# Designing a minibinder for an Activator of Hsp90 ATPase homologue 1/2-like protein

The target is a bacterial Activator of Hsp90 ATPase homologue 1/2-like C-terminal domain-containing protein.

Target sequence: MLTATAPEVFAAMSDPIRVAKWWGPAGFTNTIHQFDFRSGGKWLLTMQGPDGKNYPNESRFTRVIANQVFEIEHLNGHHFLLTIELVPKDGGTEVKWRQTFDTAEHYDRIAQFVALANEQNLERLAAEVQHGKNAAHPAIEGSAQEPAPLAAPHVTPWASQAGQP

Starting binder sequence: MSLEEMQERLRELFREIKRIAEEEGKDVGNTIESSTNPPARGYFNLDSERAEELIREAQELFRRIMEREFGKSSSQ

Predicted structure:
């Protein structure tokens, strides 16, 4: 259970800059090309593994209900529906993650990898939500400015050199 | 342990975890469920301590498999 409110959790899911930080299994990074965050909107991204290989993803948001539901249909490669539901609980929010494949045969081929990847993805979401809470309620202001990741709009900047000569 | 051996062991663990889920009356057809709140204990919302042990082994194997398949190349 996350020690955050449903709005706080949903804020990590509705901001493509934040989504890019937690989406996927451990070690994967994301470049988001399109994030039309509404029912029927497109979500286009490229995932990159720690090996540097790129995995383009095409999805469509099927249901977006503020503070309650984030639902996508993944369209290329492995077709699936992913529903993330936020349920307020005493002391926080339960995140329910439900992923449905077209057939039992498809499920049987990949479920062992997908289930474990989903657990890592939930852990990354929890970490990003906690980071967002700390930024909203900063405990200590040091030389590290937490807003800098939010002020870096280049989710594709790895092709560009960030240095300013 | 070879990558193929780890993958086969992971399939064996998943089959047993799925069988425990069926014994608990969970719907395991074509859907994978996870939750961050009790009574859920990892994927499939299982309450069995036996399942928790199998899931921990599966998670360790998964980390090793992912490192072998997607990890950064290290210099020799």
């Amino acid at each position: 259970m996350l020690t955050a409110t449903a709005p706080e959790v949903f804020a990590a899911m509705s901001d493509p800059i934040r989504v890019a930080k937690w989406w996927g299994p451990a070690g994967f990074t994301n470049t988001i090309h399109q994030f039309d965050f509404r029912s029927g909107g497109k979500w286009l991204l490229t995932m990159q593994g720690p090996d540097g290989k790129n995995y383009p993803n095409e999805s469509r948001f099927t249901r977006v209900i503020a503070n309650q539901v984030f639902e996508i249909e993944h369209l290329n490669g492995h077709h699936f529906l992913l529903t993330i539901e936020l349920v307020p609980k005493d002391g926080g929010t339960e995140v329910k993650w439900r992923q449905t494949f077209d057939t039992a045969e498809h499920y049987d081929r990949i479920a062992q990898f997908v289930a474990l990847a989903n657990e890592q993805n939930l852990e990354r979401l929890a970490a990003e939500v906690q980071h967002g809470k700390n930024a909203a309620h900063p405990a200590i202001e040091g030389s590290a400015q937490e807003p800098a990741p939010l002020a870096a709009p280049h989710v594709t900047p790895w092709a560009s050199q960030a240095g300013q000569p | 342990m070879s990558l193929e051996e780890m993958q086969e062991r992971l399939r064996e663990l998943f089959r047993e975890i799925k069988r425990i889920a069926e014994e608990e009356g969970k719907d395991v057809g074509n859907t994978i469920e996870s939750s961050t709140n009790p009574p859920a204990r990892g994927y499939f919302n299982l309450d069995s301590e036996r399942a928790e042990e199998l899931i921990r082994e599966a998670q360790e194997l998964f980390r090793r498999i992912m490192e072998r398949e997607f990890g950064k190349s290290s210099s020799q």

All structures and binding effects described here are computed, and however plausible they seem, none has been measured.

## The first strand and its neighbors

What does S34V do in the binder's first strand?

The prediction is essentially unchanged, so the starting design remains the incumbent, the best design so far. Both residues pair through the backbone with target W97. Serine also hydrogen-bonds to target E119, whereas valine rests against W97 and N118. A polar contact appears to be traded evenly for a packing one.

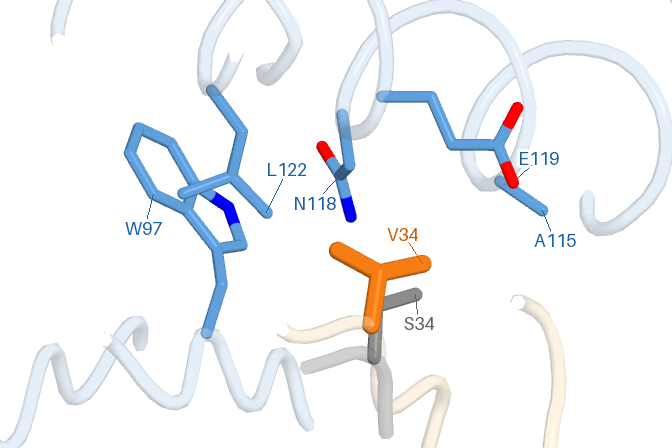
S34V beside target W97, N118 and E119, with the old side chain in gray, the new one in orange and target residues in blue. Each close-up shows one of several predicted models, with close polar atoms joined by dashes; some don't hold up in repeat predictions, and the text doesn't count them.

How does N30M, earlier in the same strand, compare?

The modelled interface improves, and this mutant becomes the incumbent. Methionine gives up asparagine's side-chain hydrogen bond to target F101 but keeps the backbone pairing, and it extends to target A104, Y107 and A111. This largely nonpolar patch probably suits a longer, hydrophobic side chain.

The binder also shifts on the target. Its Q7 now hydrogen-bonds to target Q112 and its V28 pairs with the backbone of target A104, while its F14 moves from target Q112 to D108.

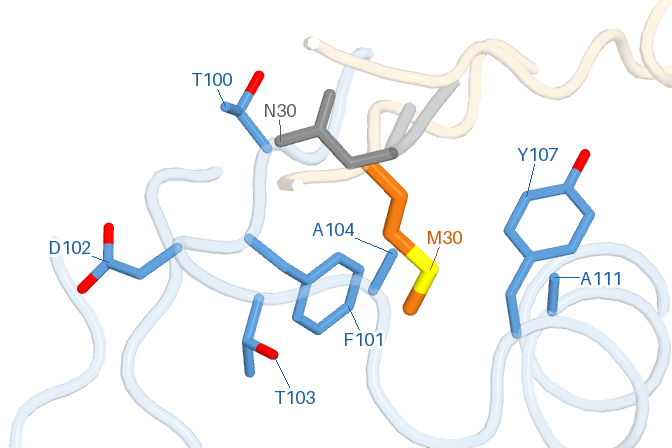
N30M with target F101, A104, Y107 and A111.

What happens with I32Q?

It comes out behind in the prediction and is dropped. Isoleucine lies against target A111, V114 and A115. Glutamine keeps the backbone pairing with target Q99 and adds a hydrogen bond to target N118, but leaves A111. The new bond probably does not repay the cost of placing an amide among nonpolar side chains.

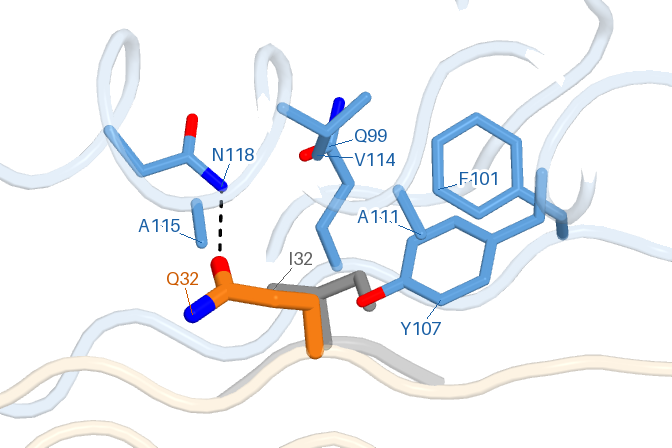
I32Q among target Q99, A111, V114, A115 and N118.

How does I32V/A40L/F44L fare?

This mutant is far inferior by the score. Binder V32 retains isoleucine's partners and adds target Y107, and in the following loop L40 presses on target A115 and E119, which alanine only grazed. In the second strand, however, L44 loses phenylalanine's contact with Y107. The binder shifts again, giving up the Q7 and V28 hydrogen bonds that arrived with N30M. No one mutation can be blamed, and none is kept.

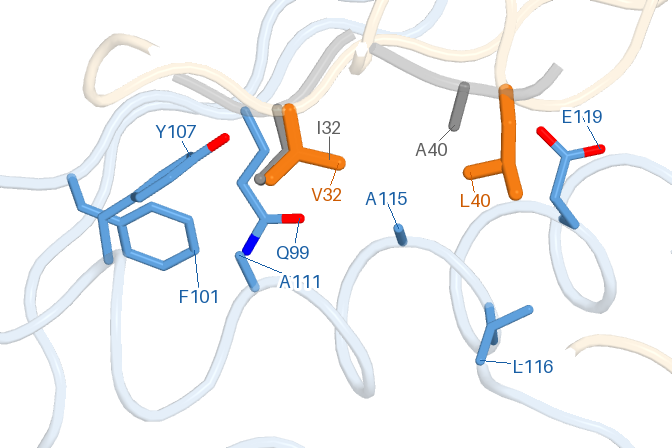
I32V and A40L with target Q99, Y107, A111, A115 and E119.

What is the effect of T31Y?

The predicted effect is negative, so threonine stays. Binder T31 touches target R98 and hydrogen-bonds to target T100. Tyrosine touches both but makes no such bond, which suggests that a short hydroxyl-bearing side chain is worth more here than a broad ring.

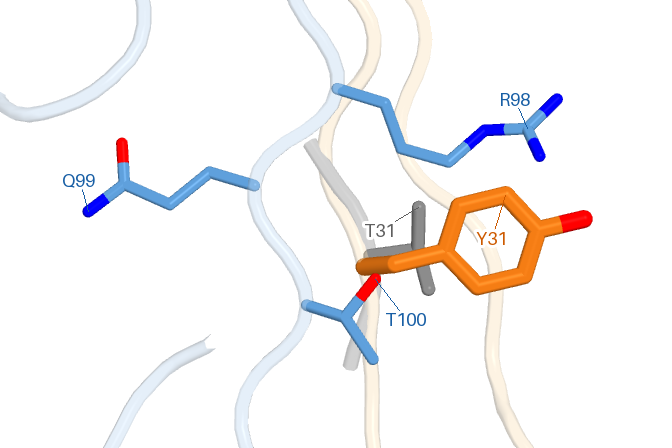
T31Y opposite target R98, Q99 and T100.

Where does G42K, in the binder's second strand, lead?

The modelled interface deteriorates sharply, and the mutation is discarded. Glycine only brushes target Y107, and lysine finds no lasting partner. The binder changes position and again loses the hydrogen bonds from its Q7 and V28. There may be too little room for a long side chain, or the fold may need glycine's flexibility.

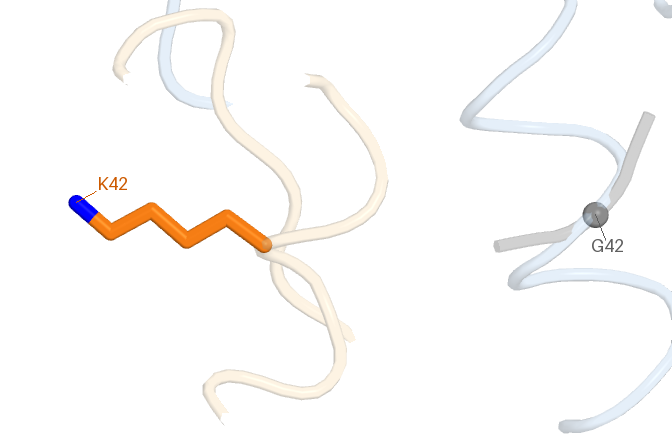
G42K with the old binder laid onto the new pose and no target residue near enough to draw.

What does S34V do on the N30M background?

This time the mutant is expected to be a stronger binder, and N30M/S34V becomes the incumbent. In this background serine only pairs with the backbone of target W97, so it has no bond to target E119 to lose. Valine keeps the pairing and nestles against target W97, A115, N118 and E119, while binder T36 reaches target L122. What was an even trade now seems to be a net gain.

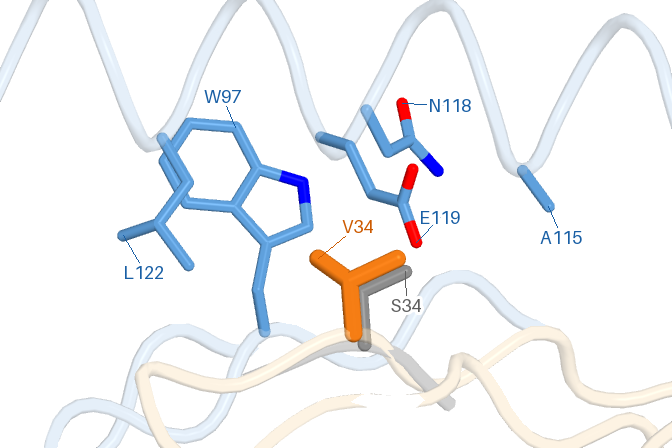
S34V with target W97, A115, N118, E119 and L122.

## The strand's end and the helices

How does S35N/L46N/F70R perform?

It falls far behind in the prediction. Binder S35 rested on target K96, whereas asparagine hydrogen-bonds to the backbone of target M1. In the second helix, R70 exchanges phenylalanine's contact with target L116 for a salt bridge to target E119. Loop position 46 makes no lasting contact either way.

Meanwhile binder T36 loses its hydrogen bonds to the backbone of target M1 and V95. Fraying at the end of the strand may outweigh the new polar contacts, though the mutations cannot be judged separately. All are dropped.

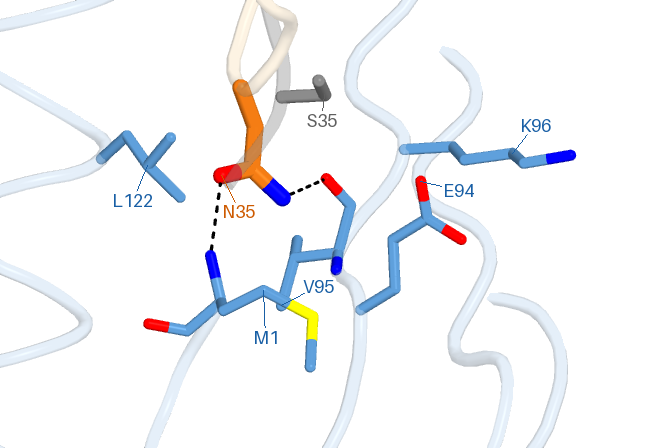
S35N near target M1, E94, V95 and K96.

What comes of K18F/I65E/F70Y, spread over both helices?

The predicted effect is strongly negative, and the incumbent stands. Binder K18, I65 and F70 touched target E105, Q112 and L116 respectively, but the mutant cannot be placed on the target with confidence. Trading a charge for a ring and a hydrophobic residue for an acid could disturb either the fold or the interface, and there are no reliable contacts to say which.

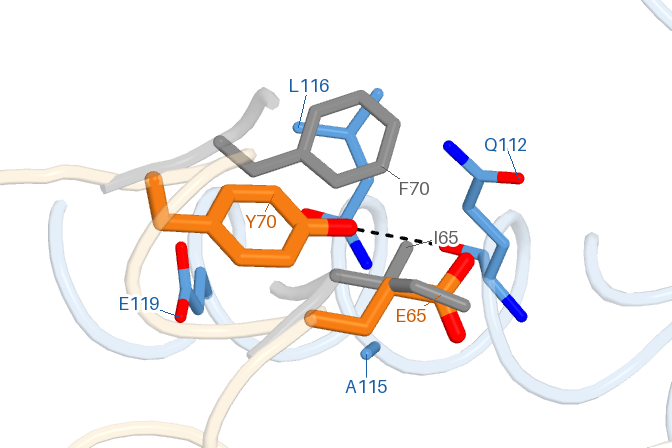
F70Y and I65E with target Q112, A115, L116 and E119.

What about F14L/S35N/N37H?

This mutant is expected to be a much weaker binder and is set aside. In the first helix, leucine keeps phenylalanine's partners, target Y107 and D108. Binder N35 leaves target K96 without finding another partner, and loop position 37 goes from skimming target E94 to skimming M1. Binder T36 again loses its backbone pairing with target M1 and V95. Both mutants containing S35N show this loss, which casts suspicion on that mutation without isolating it.

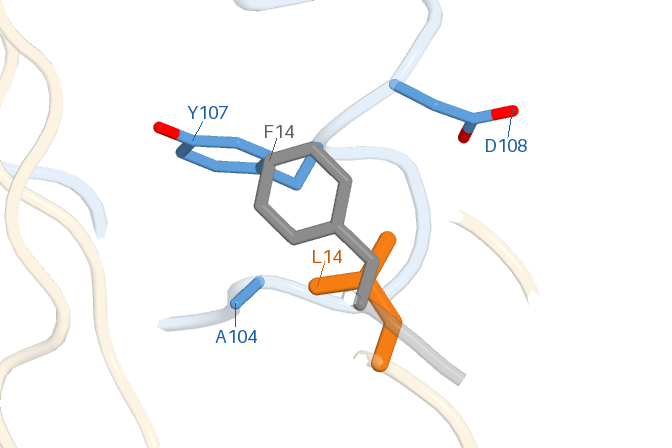
F14L facing target A104, Y107 and D108.

Does E69L, in the second helix, change anything?

The prediction stays about level, and the mutation is not adopted. Glutamate has no regular partner on the target, while leucine reaches target L116, and binder K18 gains a salt bridge with target E105. The contacts do not explain why these additions bring no benefit.

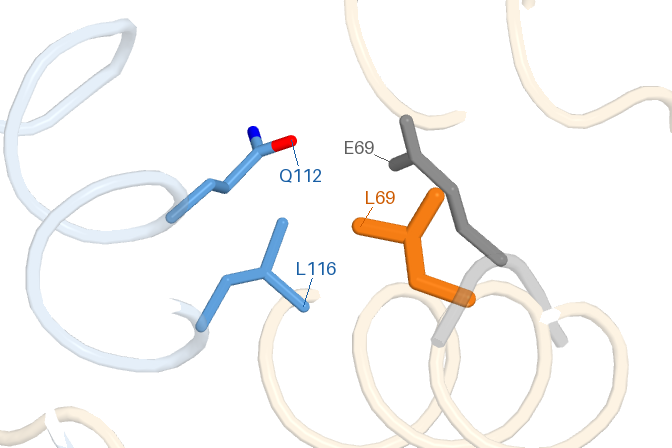
E69L near target Q112 and L116.

What does V34F do, back in the first strand?

It is far inferior by the score, so valine stays. Phenylalanine keeps the pairing with target W97 and stretches to target L122, but it leaves A115, and binder T36 loses its backbone bond to target M1. A site that accepts valine may be too cramped for an aromatic ring.

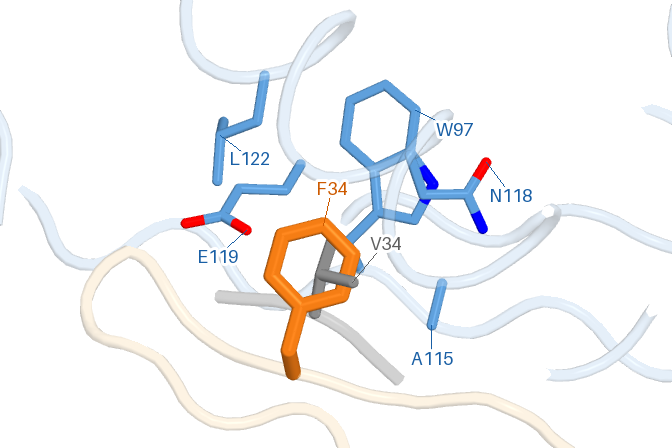
V34F with target W97, A115, N118, E119 and L122.

How does F62M, in the second helix, turn out?

It ties with the incumbent in the prediction and is not kept. The phenylalanine ring covers target A111, Q112 and A115, whereas methionine makes no persistent contact. Binder M66 moves onto target A111, perhaps making up part of the loss.

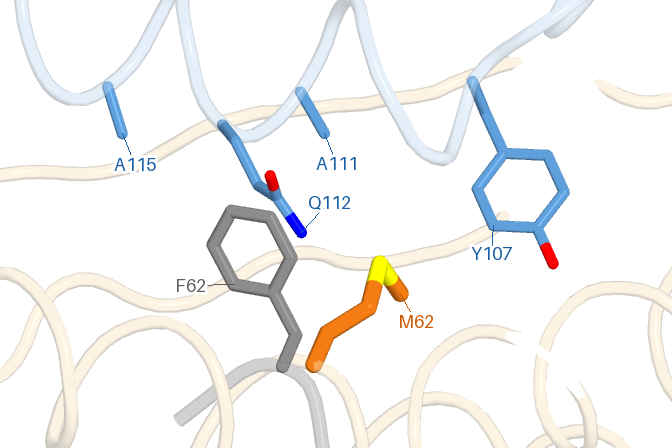
F62M opposite target Y107, A111, Q112 and A115.

## The strand and the surfaces around it

What is the result of M30Y/V34G/R56E?

This mutant is superior by the score and becomes the incumbent. Binder Y30 keeps the backbone pairing with target F101 and methionine's contacts with target A104, Y107 and A111, and it also packs against F101, T103 and I110. Glycine at 34 surrenders valine's packing but still pairs with target W97. Position 56, in the second helix, has no lasting target contact before or after.

Binder I32 and A40 now touch W97, and A40 also meets target A115, possibly using space that valine vacated. These gains come with the loss of the salt bridge from binder E33 to target R98 and of the backbone bond from binder T36 to target M1. Tyrosine's wider coverage is a plausible source of the improvement, but the credit belongs to the set.

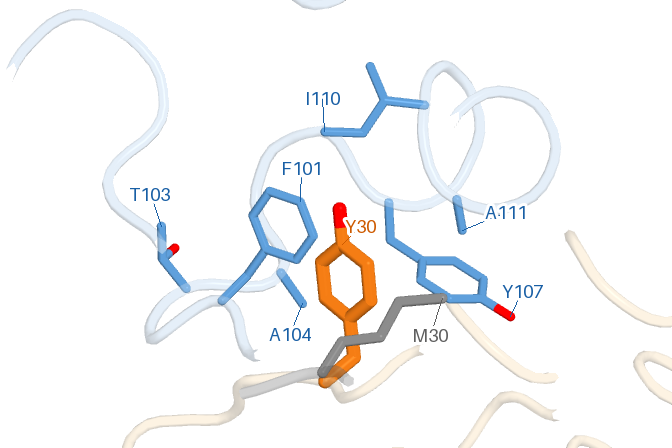
M30Y amid target F101, T103, A104, Y107, I110 and A111.

How does F62M behave in this new background?

Here the modelled interface deteriorates greatly, and phenylalanine is retained. Methionine touches target Y107 and A111 but gives up the ring's contacts with Q112 and A115. Binder A40 also leaves A115, and binder M66 leaves Q112. Since the same mutation was neutral earlier, the value of the ring seems to depend on its surroundings, perhaps rising once V34 no longer helps cover A115.

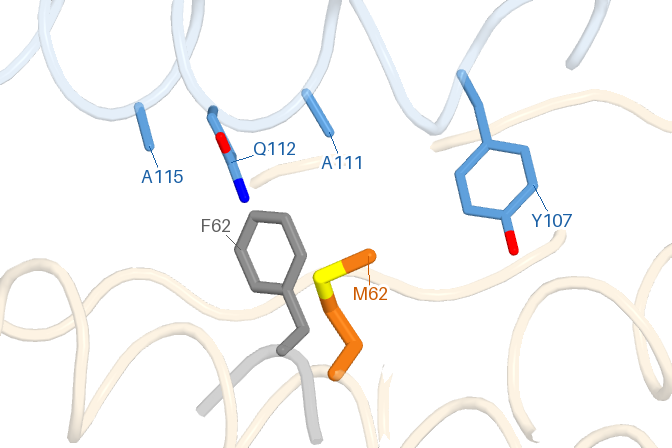
F62M with target Y107, A111, Q112 and A115.

What does P38R do in the loop after the first strand?

The predicted effect is negligible, so the incumbent holds. Like proline, arginine only grazes target E119, forming no salt bridge despite the opposite charges. Binder T36 regains its backbone bond to target M1 and its contact with L122, with no apparent benefit.

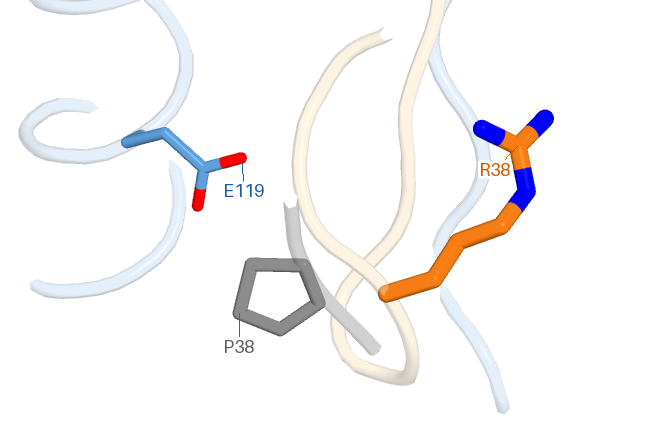
P38R beside target E119.

How does E33R, in the first strand, compare?

It comes out far behind in the prediction and is discarded. Both side chains lie against target R98, but the mutation puts a positive charge beside another, so repulsion is a likely cause. Farther along the strand, binder Y30 also loses its packing against target F101 and T103.

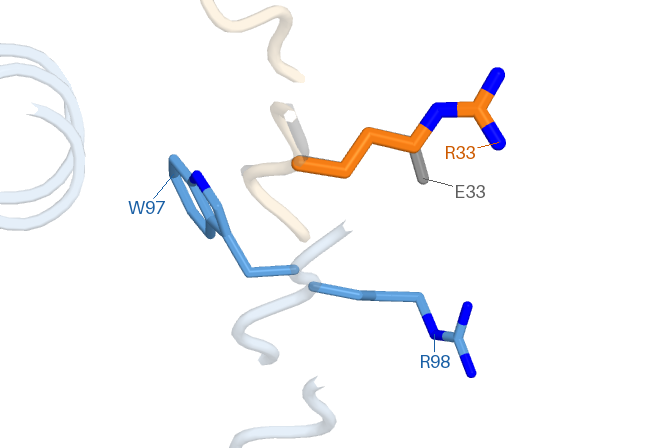
E33R next to target W97 and R98.

## What the target wants from a binder

The best design overall differs from the start by N30Y/S34G/R56E. It is far superior to the start by the score, and its interface is modelled with confidence.

Final binder sequence: MSLEEMQERLRELFREIKRIAEEEGKDVGYTIEGSTNPPARGYFNLDSERAEELIEEAQELFRRIMEREFGKSSSQ

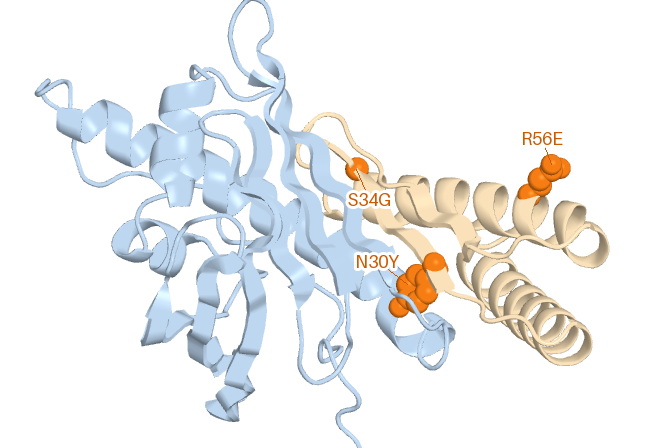
The whole final complex, with the target in pale blue, the binder in pale orange and side chains that differ from the start as orange spheres.

The predictions favor a binder strand that pairs with the target's backbone, with binder positions 30, 32, 34 and 36 meeting target F101, Q99, W97 and V95. Position 30 does best with a large hydrophobic or aromatic side chain reaching target A104, Y107 and A111, and position 32 with isoleucine against target A111, V114 and A115. Position 34 should stay small, with valine or glycine serving depending on the background. Threonine suits position 31 opposite target T100, and glutamate suits position 33 beside target R98.

Around that strand, the best model sets binder F14 and F44 against target Y107, and binder F62 against target A111, Q112 and A115. Hydrogen bonds from binder Q7 to target Q112 and from binder V28 to target A104 accompany the preferred pose.

The predictions argue against glutamine at binder position 32, a bulky ring at 31 or 34, arginine at 33, lysine at 42 and, in the final background, methionine at 62. They also suggest caution with changes that unpair binder T36 from target V95, and they show little reward for extra contacts gained through changes at binder positions 38 and 69.